Designing a minibinder against aminodeoxychorismate synthase component 2

The target is aminodeoxychorismate synthase component 2, the subunit that releases ammonia from glutamine for a step in folate biosynthesis.

Target sequence: MILLIDNYDSFTWNLYQYFCELGAQVEVRRNDELTLADIETLAPQKIVISPGPCTPDESGVSLAVIAHYAGKLPILGVCLGHQAIAQVFGATIVRAAKVMHGKTSPITHAGSGVFSGLNNPLTVTRYHSLVIDPTTLPDCFEVTAWSESDEIMGIRHKSWDLEGVQFHPESILSEQGHQLLRNFLSR

Starting binder, 67 residues: MKTLEERVEEIGYKGKIGERAYYNIDMYIFHLMVKQGISEEEAMEKALKAFKENKDQEPSEIKIDIN

Here is the predicted structure of the unmutated complex.
Amino acid sequence: MILLIDNYDSFTWNLYQYFCELGAQVEVRRNDELTLADIETLAPQKIVISPGPCTPDESGVSLAVIAHYAGKLPILGVCLGHQAIAQVFGATIVRAAKVMHGKTSPITHAGSGVFSGLNNPLTVTRYHSLVIDPTTLPDCFEVTAWSESDEIMGIRHKSWDLEGVQFHPESILSEQGHQLLRNFLSR
Amino acid sequence: MKTLEERVEEIGYKGKIGERAYYNIDMYIFHLMVKQGISEEEAMEKALKAFKENKDQEPSEIKIDIN
């Protein structure tokens, strides 16, 4: 069973649906309707942190979950969840030079982690006003994807199954969204 | 021309709930345009109307038929 932490995103159910279409059993819980004790009782095999509004500081239990389960369970962070992963490890989240409002753009990637076997460049849906400041990313993470303007679009912990993407693989305009999520599920 | 943020405030969303409403309205605008093939202005009017009529719900719980 996969635990999907919902950060108040209207389209968390697209992410849920993609995982279900891939054969996963998914439990969805809101970031303020779930405690670490509840997660221990649910006993998930993997955790996904959804997109959402605002900053990681407003992501409810998501920061605590990342801090507690990093290195213990596989974690994938999407958009806000990607930023939350970076922030837990000391990265600074800053405003993007250009706010992205539901647009597609090409990204390049390293072919590693969730990007294994995907097209390169990959066309993705980007919807964000915030990015990781690359000068603050801790050495325990590698950058796995970049926008055309060299913004971080993906990160992966060098030792743990802990990965994030800044874009929305669950969007119908993102290339290979199911394959990206399958790469997370199959490891 | 009014920004989406200004229009969201005009229909009664402010503060942190306003930030959540803005985020979810903007996502609906994108999906409406893609699925229905309508203009951004038409999508915006549909989304704002739905959120205005359902302000008693948490923004992420408001459902708009995008098909």

The modelled site consists mostly of target loops, including Y8 to F11, P51 to C54 and E170 to L173, with strand residues such as R30, K103 and Y127 alongside. All structures here are predictions, and each effect on binding is estimated from the computed interface rather than measured. Each variant is built on the running best and compared with it.

The first variant changes F to Q at position 30, in the binder's second helix, and S to R at loop position 60. It underperforms the start in silico. Neither design has a reliably predicted placement on the target, so contacts cannot explain the difference.

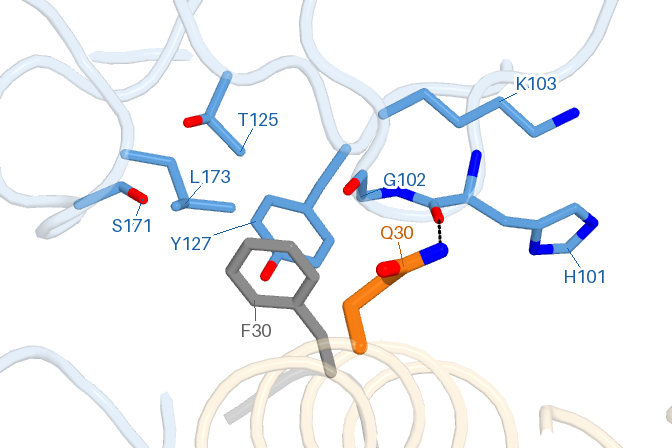
F to Q at position 30 near target K103, Y127 and L173, with the old side chain gray, the new one orange and target residues blue. Here and below, any dashes link polar atoms that lie close in one sampled model; the description keeps to bonds found in a majority of the models.

K to Q at position 16, in the second helix, together with E to P at loop position 58, also underperforms. The placement is still too uncertain to interpret, and the start remains the running best.

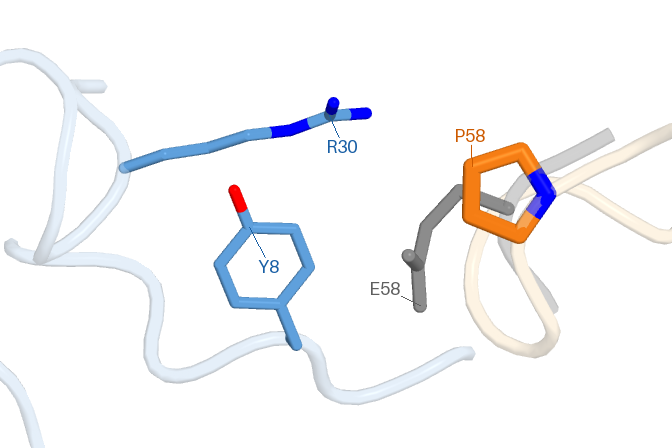
E to P at position 58, with target Y8 and R30.

Next come M to Q at position 33 and V to K at position 34, both in the second helix. This pair outperforms the start in silico and is carried forward. The complex is now predicted with confidence: binder K34 rests against target L173, while Q33 has no lasting partner. Lysine's long hydrocarbon stem can cover a leucine while its charge stays in water, but neither mutation is tested alone, so the credit belongs to the pair.

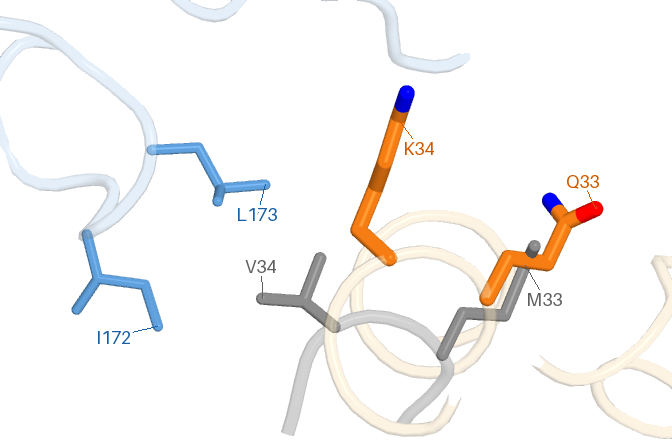
M to Q at position 33 and V to K at position 34, with target I172 and L173.

Changing Y to M at position 22 and Y to F at position 23, on the same helix, gives a variant that underperforms the running best. Binder Y22 only grazes target H101. Y23, however, lies against target D9, G52 and P53 and hydrogen bonds to D9 and the G52 backbone. The variant has no dependable placement, perhaps because phenylalanine lacks the hydroxyl for those bonds, though the two mutations are not separated.

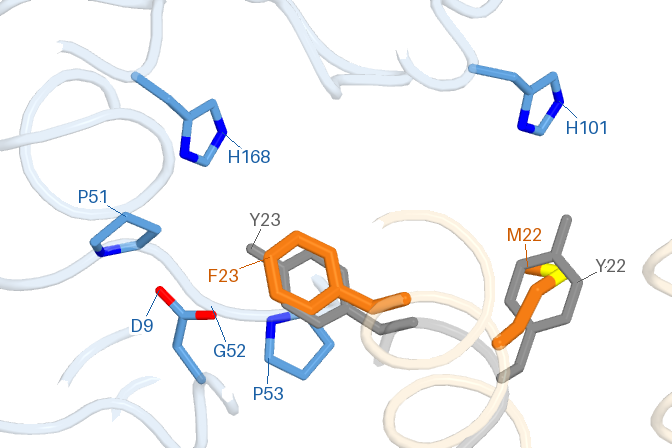
Y to M at position 22 and Y to F at position 23, near target D9, G52, P53 and H101.

F to D at position 30 underperforms in silico. In the running best, binder F30 sits against target G102, K103, T125 and L173, and with aspartate the binding arrangement becomes uncertain. A short, charged side chain is probably a poor substitute for a ring covering this surface, since it is costly to strip of water.

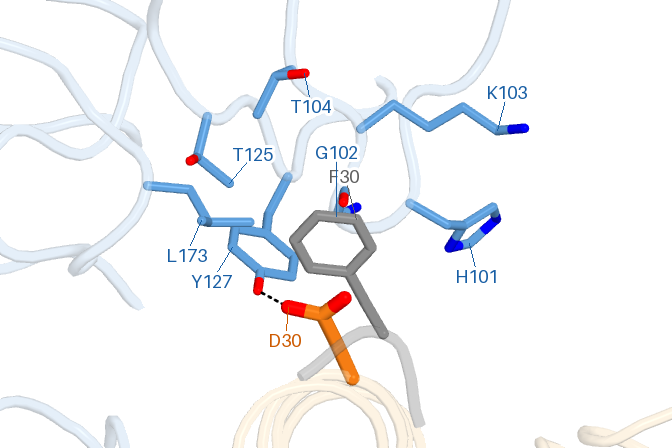
F to D at position 30, with target G102, K103, T125 and L173.

F to Q at position 30, this time alone, likewise underperforms. The ring's contacts with the same patch give way to an uncertain complex. Glutamine is neutral, so charge cannot explain both results, and the likelier common cause is the loss of a broad nonpolar face.

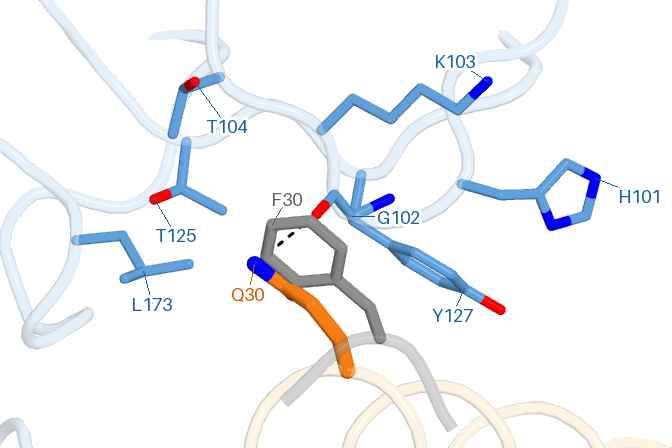
F to Q at position 30, with target G102, K103, T125 and L173.

With Y to F at position 23 and E to S at position 58, the design underperforms by a wide margin. In the running best, binder E58 leans on target Y8 and binder Y23 bonds to target D9 and G52, but the variant cannot be placed reliably. The missing hydroxyl is again a suspect, although shortening residue 58 may contribute.

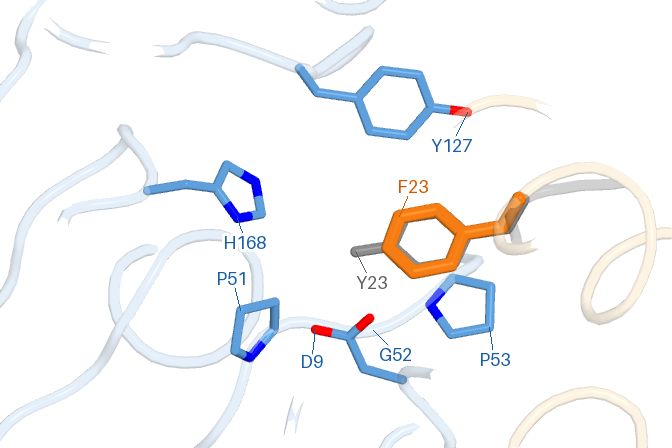
Y to F at position 23, with target D9, G52 and P53.

Y to L at position 23, on its own, greatly underperforms in silico. No trustworthy arrangement remains, and here the loss can be assigned to a single position. Leucine is hydrophobic, but it offers neither a flat ring for target G52 and P53 nor a hydroxyl for D9. Nonpolar bulk alone appears insufficient here.

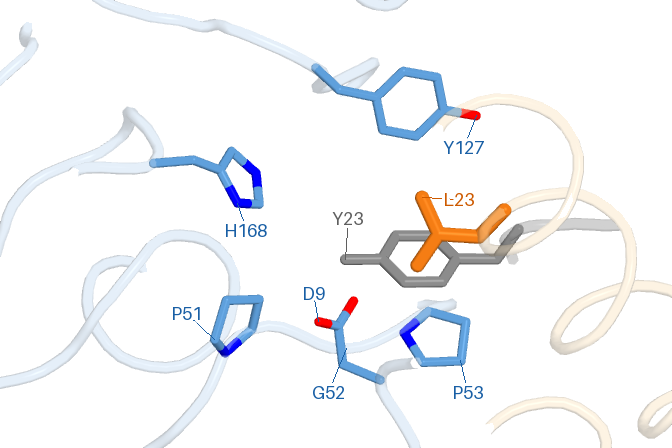
Y to L at position 23, with target D9, G52 and P53.

Another variant combines F to Q at position 30, H to T at position 31 and E to H at loop position 61, and it underperforms. Besides the F30 ring, it removes binder H31, which touches target F11 and hydrogen bonds to S171, and binder E61, which forms a salt bridge with target R30. Its placement is uncertain. Since glutamine at 30 already underperforms alone, the cost of the other mutations is unknown.

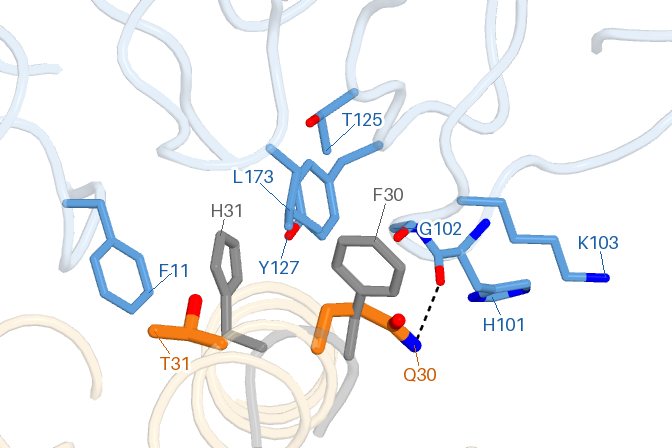
F to Q at position 30 and H to T at position 31, near target F11, K103 and L173.

Y to N at position 22 performs about level with the running best and is not kept. The tyrosine's faint contact with target H101 disappears, and asparagine finds no regular partner. Neighboring tyrosines can thus have very different value: the ring at 22 seems dispensable, unlike that at 23.

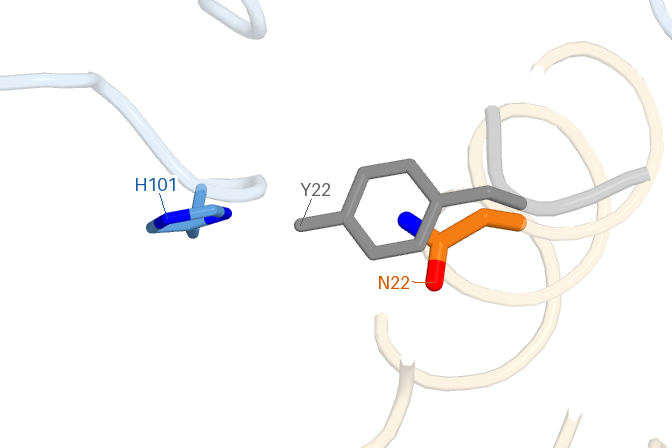
Y to N at position 22, with target H101.

Pairing Y to M at position 23 with F to Q at position 30 yields a variant that underperforms sharply in silico. It gives up one ring against target D9, G52 and P53 and another against the patch around target L173, and the prediction no longer settles on a credible complex. Methionine, like phenylalanine and leucine, has no hydroxyl, which fits the idea that the hydrogen bonds at 23 matter, although both mutations may share in the loss.

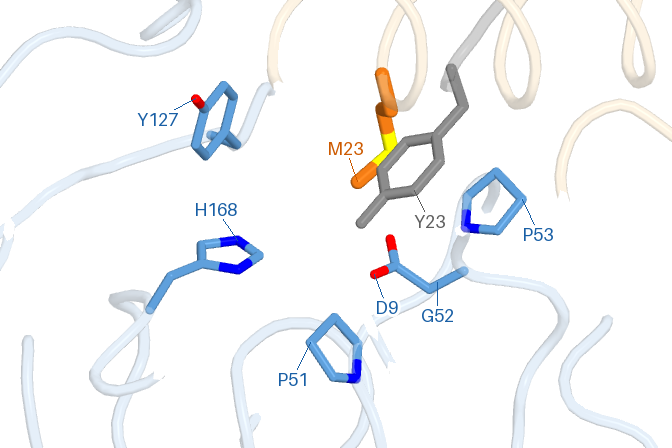
Y to M at position 23, with target D9, G52 and P53.

M to K at position 27, in the second helix, outperforms in silico and joins the running best. Methionine lies against target F11 and Y127. Lysine preserves that packing and adds a salt bridge to target D9. The gain plausibly comes from matching both features of this spot, with a hydrocarbon stem for the rings and a positive tip for the carboxylate.

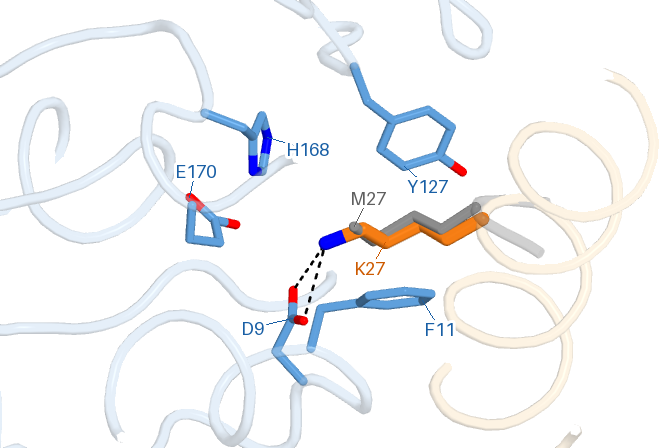
M to K at position 27, with target D9, F11 and Y127.

The next variant changes M to Q at position 1, at the chain's start, E to K at position 9, in the first helix, and G to F at position 18, in the second. It outperforms the running best, and all three mutations are kept. None of these binder residues consistently touches the target before or after, so the contacts leave the gain unexplained.

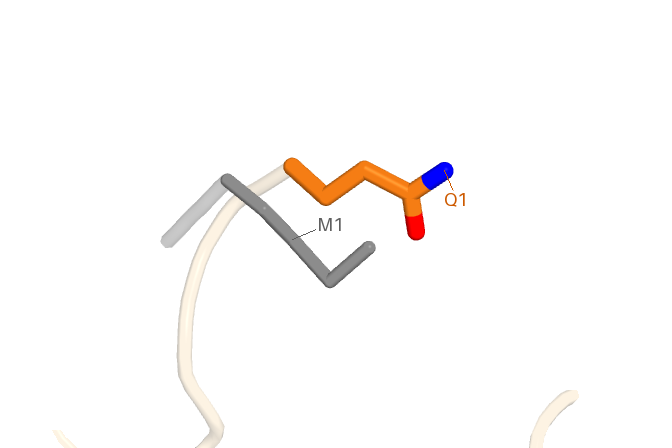
M to Q at position 1, with no target residue near enough to draw.

Together, Y to R at position 28, S to A at position 60 and K to L at position 63 underperform heavily in silico. On the second helix, R28 still meets target S10 and F11 as tyrosine does. In the binder's loop, A60 keeps serine's contact with target Y8 but loses D9, and L63 gives up lysine's hydrogen bond to the target S10 backbone. Elsewhere, target Y127 loses its hydrogen bond and packing with binder D26 and gains contact with binder F30. The lost polar interactions may explain the drop, but no single mutation can be blamed.

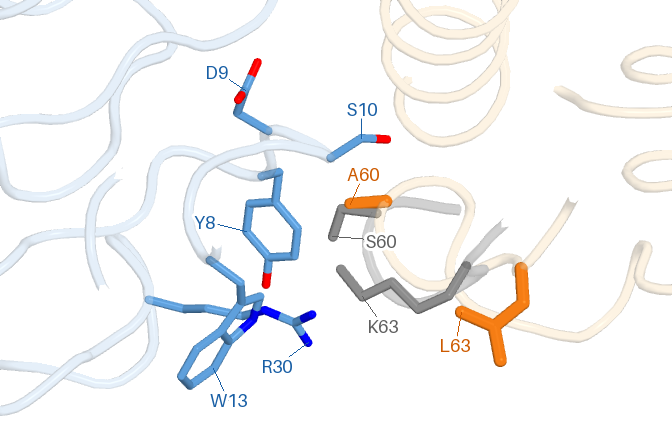
S to A at position 60 and K to L at position 63, with target Y8, D9 and S10.

I to Q at position 17 and I to A at position 25, both in the second helix, outperform the running best as a pair and are carried forward. Neither position holds a lasting contact with the target in either design, but a backbone hydrogen bond appears between binder S60 and target S10. The effect may be indirect, through how the binder's loop settles.

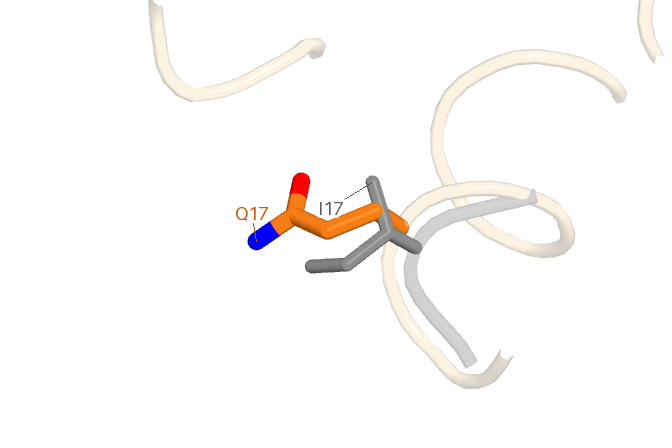
I to Q at position 17, with no target residue near enough to draw.

Y to T at position 28 underperforms in silico. Where the tyrosine rests against target S10 and F11, threonine only brushes them, and the backbone hydrogen bond between binder S60 and target S10 disappears. The smaller side chain probably cannot reach far enough to fill this space.

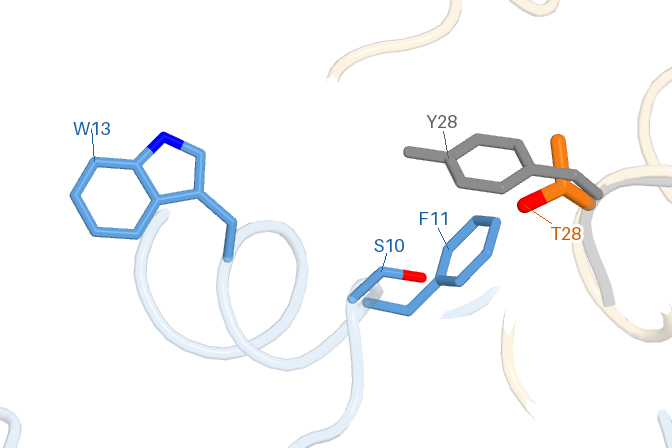
Y to T at position 28, with target S10, F11 and W13.

The best design overall is the variant that introduces Q17 and A25, which also inherits Q1, K9, F18, K27, Q33 and K34. It far outperforms the start in silico, and its interface is predicted with confidence.

Final binder: QKTLEERVKEIGYKGKQFERAYYNADKYIFHLQKKQGISEEEAMEKALKAFKENKDQEPSEIKIDIN

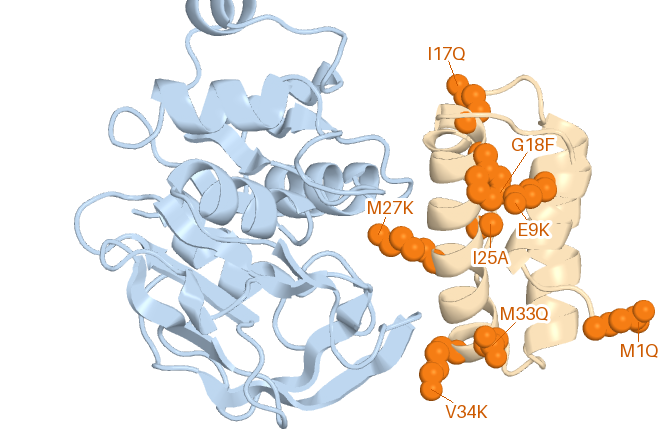
The whole final complex, with the target pale blue, the binder pale orange and the side chains that differ from the start as orange spheres.

The predictions favor a binder whose second helix carries most of the interface. At position 23 they favor tyrosine, with its ring against target G52 and P53 and its hydroxyl bonded to D9 and the G52 backbone. Position 30 appears to need a broad nonpolar ring for target G102, K103 and L173. Lysine suits position 27, crossing target F11 and Y127 to pair with D9, and position 28 favors a large side chain such as tyrosine over target S10 and F11.

Other modelled contacts are not tested singly. On the helix, binder N24 hydrogen bonds to target Y8 and S10, D26 to target H101 and H31 to target S171, while binder K34 and K35 cover target L173 and I172. In the loop, binder E58 and S60 lie against target Y8, and binder E61 pairs with target R30.

The predictions disfavor hydrophobic replacements without a hydroxyl at 23, aspartate or glutamine at 30, and a side chain as short as threonine at 28. Position 22 seems tolerant, and mutations away from the interface can help for reasons the contacts do not settle. What this target favors in silico is close packing combined with polar groups that meet its loop around D9 and S10.